A helical minibinder for a MarR family transcriptional regulator

A helical surface that mixes methionine, leucine and isoleucine with charged side chains poses a double problem: a partner must shield the hydrocarbon from water while leaving each charge either solvated or paired. The site considered here, on a MarR family transcriptional regulator from Alphaproteobacteria, is such a surface.

The target sequence is: MDQLKSIFELRDMLHMMERDIGLDRLSRAERDVLLAAHALTSVPGAPVQSEQIRSHRLVREIAQATFHRTLKSLLTLGLLERAGGSKAKHYVVCFDPAAK

The starting binder, 90 residues long, is: SALEEMQGFADQLRAIAAAADGMTKKELGEAIARLLQAAKASILRNYNDLKRKGEMFPVIALINPAIDFQRDTEALMVKYGLMTEEEASQ

Structure prediction before any mutation:
């Protein structure tokens, strides 16, 4: 049995999949926060509160400082936008795979 | 579902890991190779199916646990001498 060949084939396949959908530039925390925000989005374009994202099962084990840096990174990348009033931290997911 | 299949592979890896001390390197390598080929086929099929349907967030949700499975498998292989640390860090 060729377990070393098999693990390298799996690694290569996953790497190609990540590049195909643009994930190779995102940290694990960035992916998890983005997935949480998407899961919490009721309809496309609907804002989601920072506290809701923070409490999501994908995100709540992430250190608070890492969560805030991750939000900032996703805003810089254009995958989230700020929405809502100046006092409420609401975000809109801007990654629309259906647009492709 | 794609995530249920991926959870099943993760469960099988944990079962192999729990039994690994009682296996020869050859037996362990063969069990891992069979699991890896099954997981690879499942991931590829589900990835292509989800992409064809335009369901990109479910694709993202599949890829993360698939990477965890790959890394956990590499860790098991390193522990039992089936893979070197250098190979795992590539």
């Amino acid at each position: 049995m060729d377990q070393l060949k098999s693990i390298f084939e799996l690694r290569d396949m996953l790497h190609m999949m990540e590049r195909d959908i643009g994930l190779d530039r995102l940290s694990r925390a960035e992916r998890d926060v983005l997935l949480a925000a998407h899961a919490l989005t009721s309809v496309p374009g609907a804002p989601v509160q920072s506290e809701q994202i923070r409490s999501h099962r994908l995100v709540r084990e992430i250190a608070q400082a890492t969560f805030h840096r991750t939000l900032k990174s996703l805003l810089t990348l254009g995958l989230l936008e700020r929405a809502g009033g100046s006092k409420a931290k609401h975000y809109v997911v801007c990654f629309d795979p259906a647009a492709k | 579902s794609a995530l249920e299949e991926m959870q099943g592979f993760a469960d099988q890896l944990r079962a192999i890991a729990a039994a690994a001390d009682g296996m020869t390197k050859k037996e362990l390598g063969e069990a891992i190779a069979r699991l890896l080929q099954a997981a690879k086929a499942s991931i590829l099929r589900n990835y292509n199916d989800l992409k064809r349907k335009g369901e990109m967030f479910p694709v993202i949700a599949l890829i993360n646990p698939a990477i965890d499975f790959q890394r956990d498998t590499e860790a098991l292989m390193v522990k039992y001498g089936l893979m070197t640390e250098e190979e795992a860090s590539q």

All structures here, and every gain, loss or lack of change, are estimated by computation and have not been measured. The binder meets the target mainly through its second and third helices. Each variant carries edits to the template, the best binder so far, and is compared with it. Edits are carried forward only when they improve on that template.

The first variant combines I43K and E87F. In the binder's second helix, I43 rests against target M13 and M17, while binder E87 touches target L4 and F8 and makes a backbone hydrogen bond to R11. The modelled interaction gets weaker. K43 still reaches both methionines, and F87 keeps the hydrogen bond but loses target F8. A charge among nonpolar side chains may be costly, although the two edits cannot be judged separately.

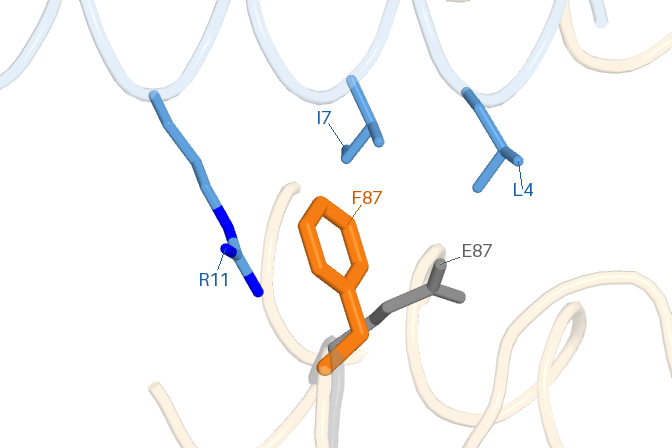
E87F near target L4, I7 and R11, with the old binder laid onto the new pose, the old side chain gray, the new one orange and target residues blue. The close-ups each come from a single predicted structure, whose polar contacts are dashed; the text goes by what most predictions agree on, which may be fewer bonds.

E30K and A33S alter two binder residues that touch target M1, with the alanine also meeting Q3. The pair is predicted to be neutral. K30 has no lasting partner, and S33 lies against target D2 and Q3. Contact with the very tip of the target chain probably contributes little.

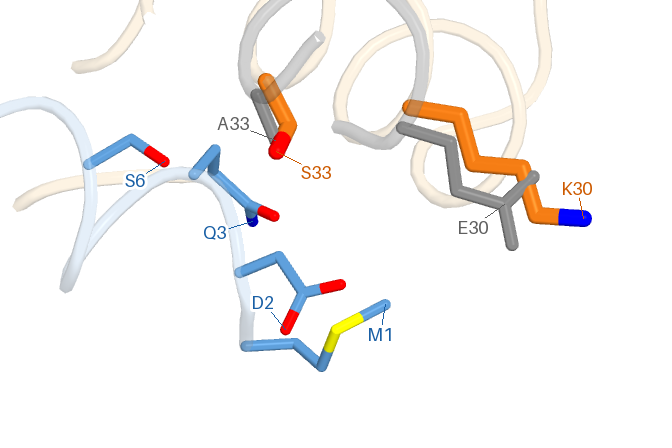
A33S and E30K with target M1, D2, Q3 and S6.

Another variant pairs E30Y with Y47L. Binder E30 touches target M1, while binder Y47 covers target M17 and I21 and forms a hydrogen bond to D20. Predicted binding stays about the same. Y30 finds no steady contact, and L47 retains only target M17, which suggests that the tyrosine's reach and hydrogen bond are dispensable.

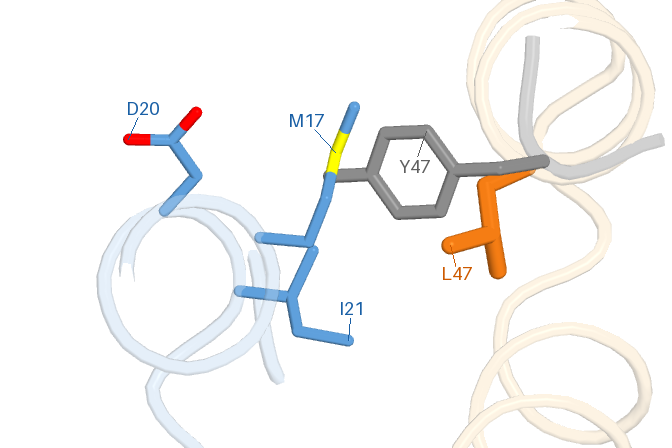
Y47L with target M17, D20 and I21.

R34Y and L44V both fall in the second helix, where the arginine meets target M1 and the leucine spans M13 and M17. The result is an equivalent predicted binder. Y34 only grazes target M1, and the shorter V44 reaches M13 alone. Other binder residues also cover target M17, which may make the loss easy to absorb.

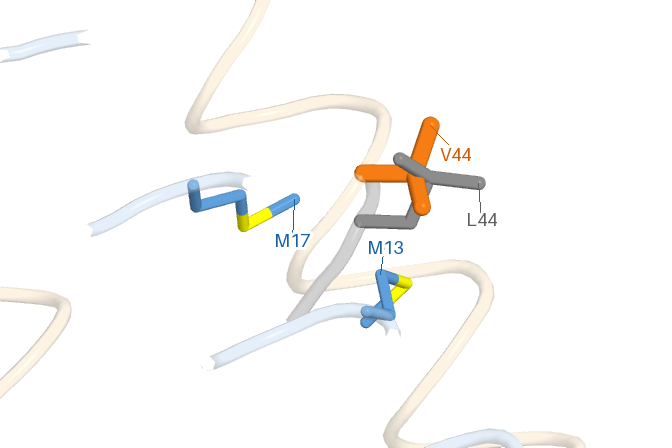
L44V with target M13 and M17.

K40H replaces a lysine that lies along target E9 and M13 and forms a salt bridge with the glutamate. The modelled interaction holds steady. Histidine gives up the salt bridge but touches target E9, L10 and M13. The added packing may compensate, or the ion pair may be worth little in competition with water.

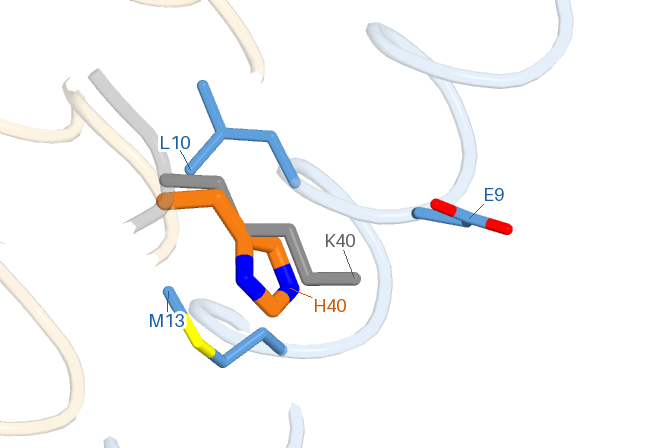
K40H with target E9, L10 and M13.

I43A shortens the side chain facing target M13 and M17, and its companion L82F enlarges a loop residue that skims target Q3 and L4. Together they are predicted to be neutral. A43 hardly reaches the methionines, while F82 settles against target Q3. Bulk at position 43 seems unnecessary, unless the loop contact offsets its removal.

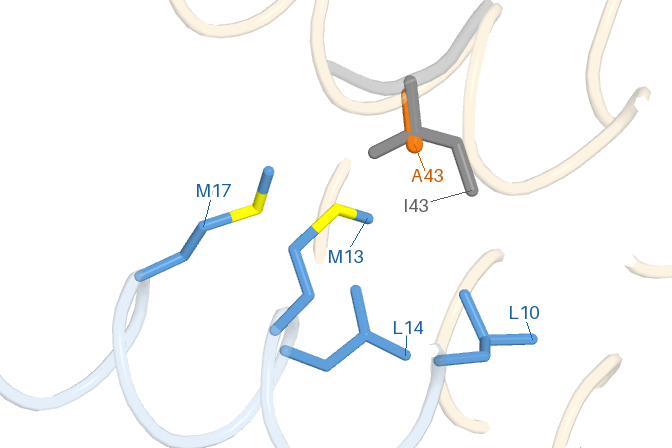
I43A with target L10, M13, L14 and M17.

In the third helix, T73F changes a threonine that abuts target I7. This variant is neither a better nor a poorer predicted binder. The ring makes only glancing contact with I7, so its extra surface apparently goes unused. Elsewhere, binder N64 exchanges its contact with target R28 and its hydrogen bond to R31 for contact with L35.

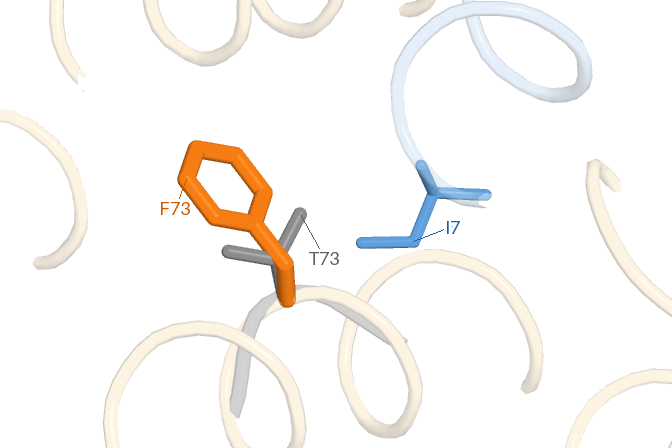
T73F beside target I7, with the old binder laid onto the new pose.

F57W enlarges an aromatic residue of the third helix that sits among target L34, H38, V93, F95 and P97. The predicted strength of binding is essentially unchanged. Tryptophan lies against target H38, T41 and P44, and binder I60 gains target H38 while losing L23 and L35. This region appears to accommodate a large ring in more than one way.

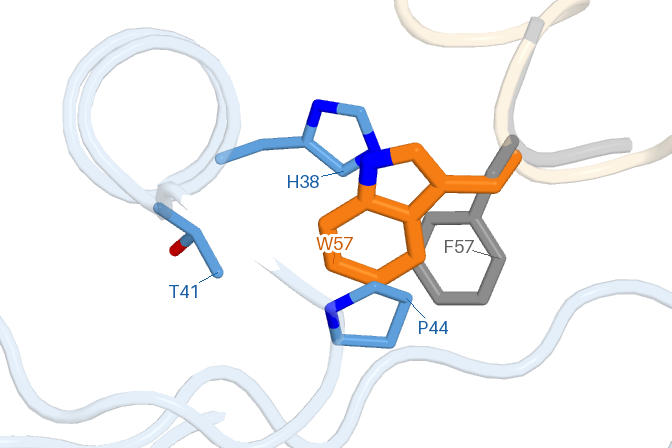
F57W with target H38, T41 and P44, the old binder being laid onto the new pose.

P58D and I60V come next, in the same helix. The proline has no regular target partner, whereas the isoleucine touches target L23, L35 and F95. The modelled interaction gets stronger, and this variant becomes the template. D58 also stays clear of the target, V60 meets target H38, F95 and P97, and binder F57 trades target V93 and F95 for T41 and P44. The smaller valine may let the helix seat differently, or removing proline may ease its backbone; neither edit is tested alone.

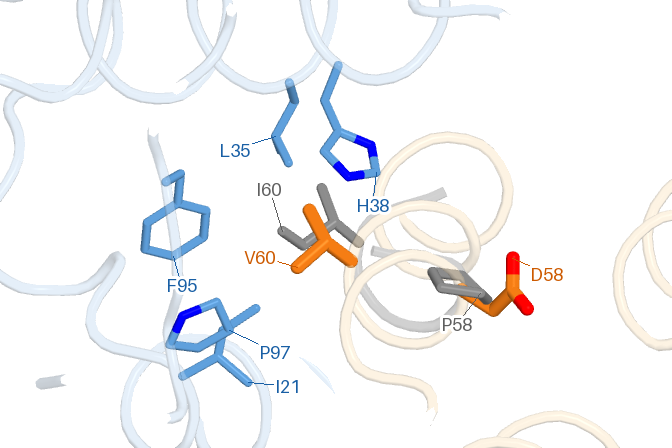
I60V and P58D with target I21, L35, H38, F95 and P97, the old binder being laid onto the new pose.

F57S removes the ring that now rests on target H38, T41 and P44. The variant is a far poorer predicted binder. Serine scarcely reaches H38, and binder V60 loses target F95. Since tryptophan is tolerated here, the likely requirement is a broad nonpolar face, which a small hydroxyl-bearing side chain cannot supply.

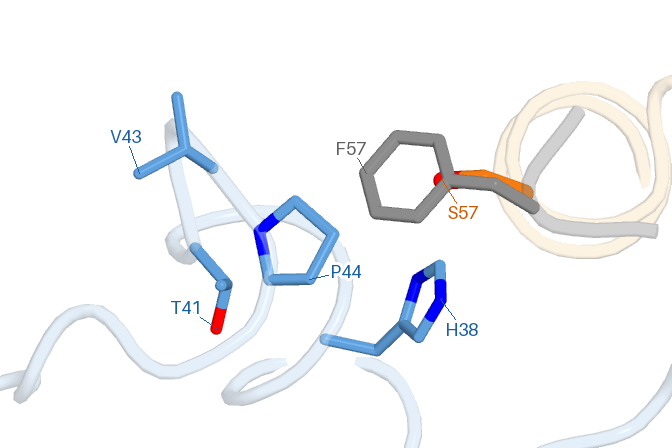
F57S with target H38, T41, V43 and P44.

P65K replaces a proline within the third helix that makes no sustained contact with the target. The edit is predicted to be beneficial and joins the template. Lysine has no steady partner either, and some neighbouring contacts disappear, so the contacts do not explain the gain. A plausible cause lies in the backbone: proline lacks the amide hydrogen needed for a helical hydrogen bond, and lysine restores it.

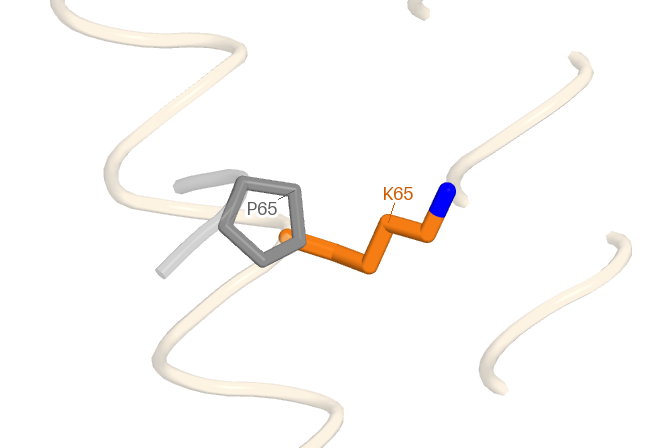
P65K, with no target residue close enough to be drawn.

M56L is tried together with E74Y. The methionine touches target P97, and the glutamate lies against target I7 while pairing with R11. There is no appreciable change in the modelled interaction. L56 only brushes P97, and Y74 keeps the I7 contact without the salt bridge. As at binder position 40, an ion pair appears replaceable.

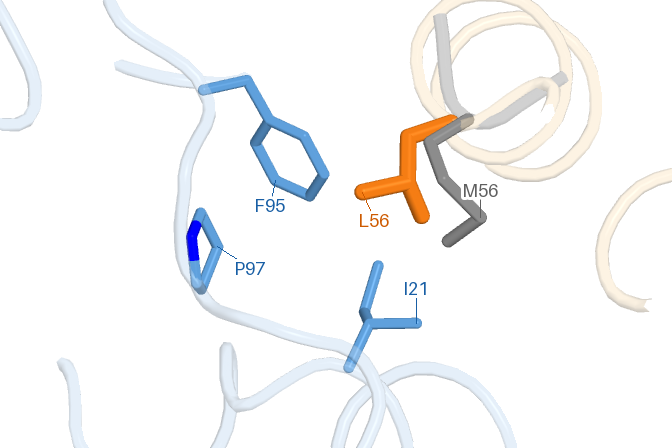
M56L with target I21, F95 and P97.

A66V adds two methyl groups to a third-helix residue in contact with target L14. This gives a better predicted binder, which becomes the template. Valine spans target L14 and M17, and binder I67 also gains L14, although binder Q70 loses it. The larger side chain probably fills space against the nonpolar face of the target helix.

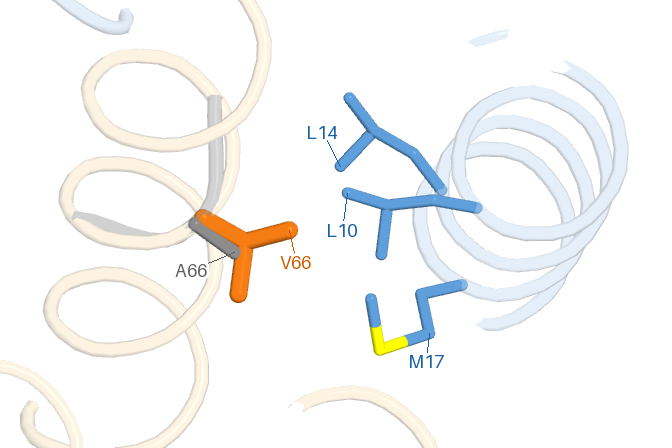
A66V with target L10, L14 and M17.

V60S and Q70D change a valine that touches target H38 and F95 and a glutamine that touches target L10. The combination is predicted to be strongly deleterious. S60 keeps H38 but loses F95, while D70 leaves L10 and forms a salt bridge with target R11. Lost nonpolar contact at either site could be responsible, as could the cost of stripping water from the new polar groups. The added ion pair does not rescue the variant.

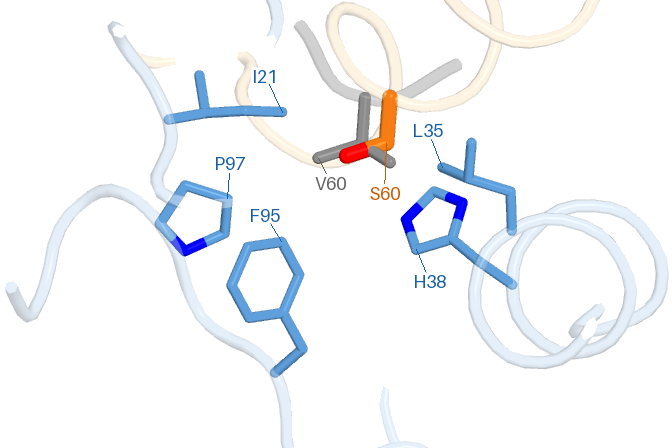
V60S with target I21, L35, H38, F95 and P97.

I43F puts a ring in place of the isoleucine lying against target M13 and M17. Predicted binding is comparable to that of the template. Phenylalanine keeps both methionines and adds target L14, while binder V66 exchanges target M17 for L10. The ring seems to redistribute packing without improving it.

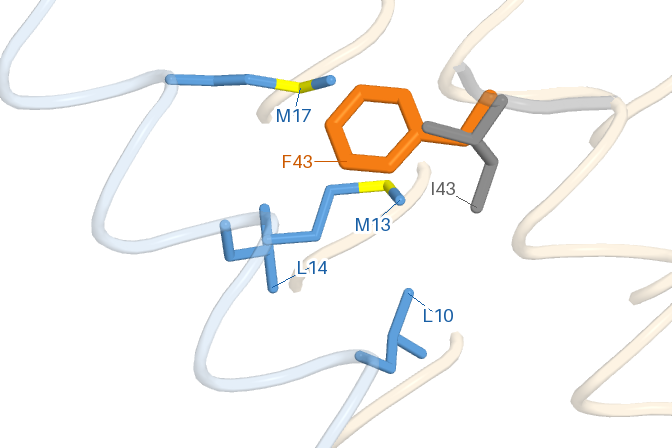
I43F with target L10, M13, L14 and M17.

Y47F removes the hydroxyl from a tyrosine that now touches target M17 and D20 and is hydrogen-bonded to the aspartate. The edit is predicted to be neutral. Phenylalanine loses the bond, stays against both residues and adds target I21. This agrees with the earlier leucine variant in suggesting that the hydroxyl brings little net benefit.

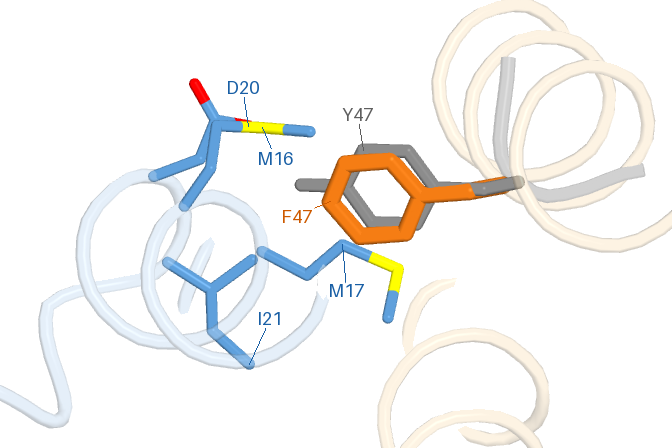
Y47F with target M16, M17, D20 and I21.

The best design overall carries P58D, I60V, P65K and A66V. It is a far better predicted binder than the starting design, and its interface is modelled with confidence.

Its sequence is: SALEEMQGFADQLRAIAAAADGMTKKELGEAIARLLQAAKASILRNYNDLKRKGEMFDVVALINKVIDFQRDTEALMVKYGLMTEEEASQ

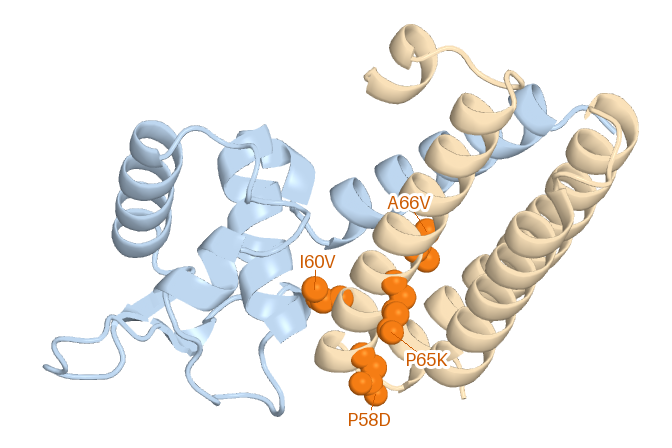
The whole final complex, with the target pale blue, the binder pale orange and the side chains that differ from the start shown as orange spheres.

For this target, the predictions favor well-fitted nonpolar side chains along the binder's third helix. Position 57 calls for a large ring, phenylalanine or tryptophan, against target H38, T41 and P44. Valine at 66 suits target L14 and M17 better than alanine does. Valine at 60, beside target H38 and F95, is also favored, though the evidence comes only from paired edits. Positions without target contacts matter too: lysine is preferred to proline at 65, and replacing proline at 58 may help.

The second helix is more permissive in the models. Position 43 accepts nonpolar residues of different sizes, and the salt bridge at 40 and hydrogen bond at 47 can each be given up, as can the third helix's salt bridge at 74. The predictions argue most clearly against a small polar residue at 57. They also strongly disfavor serine at 60 combined with aspartate at 70 and, less severely, lysine at 43 combined with phenylalanine at 87.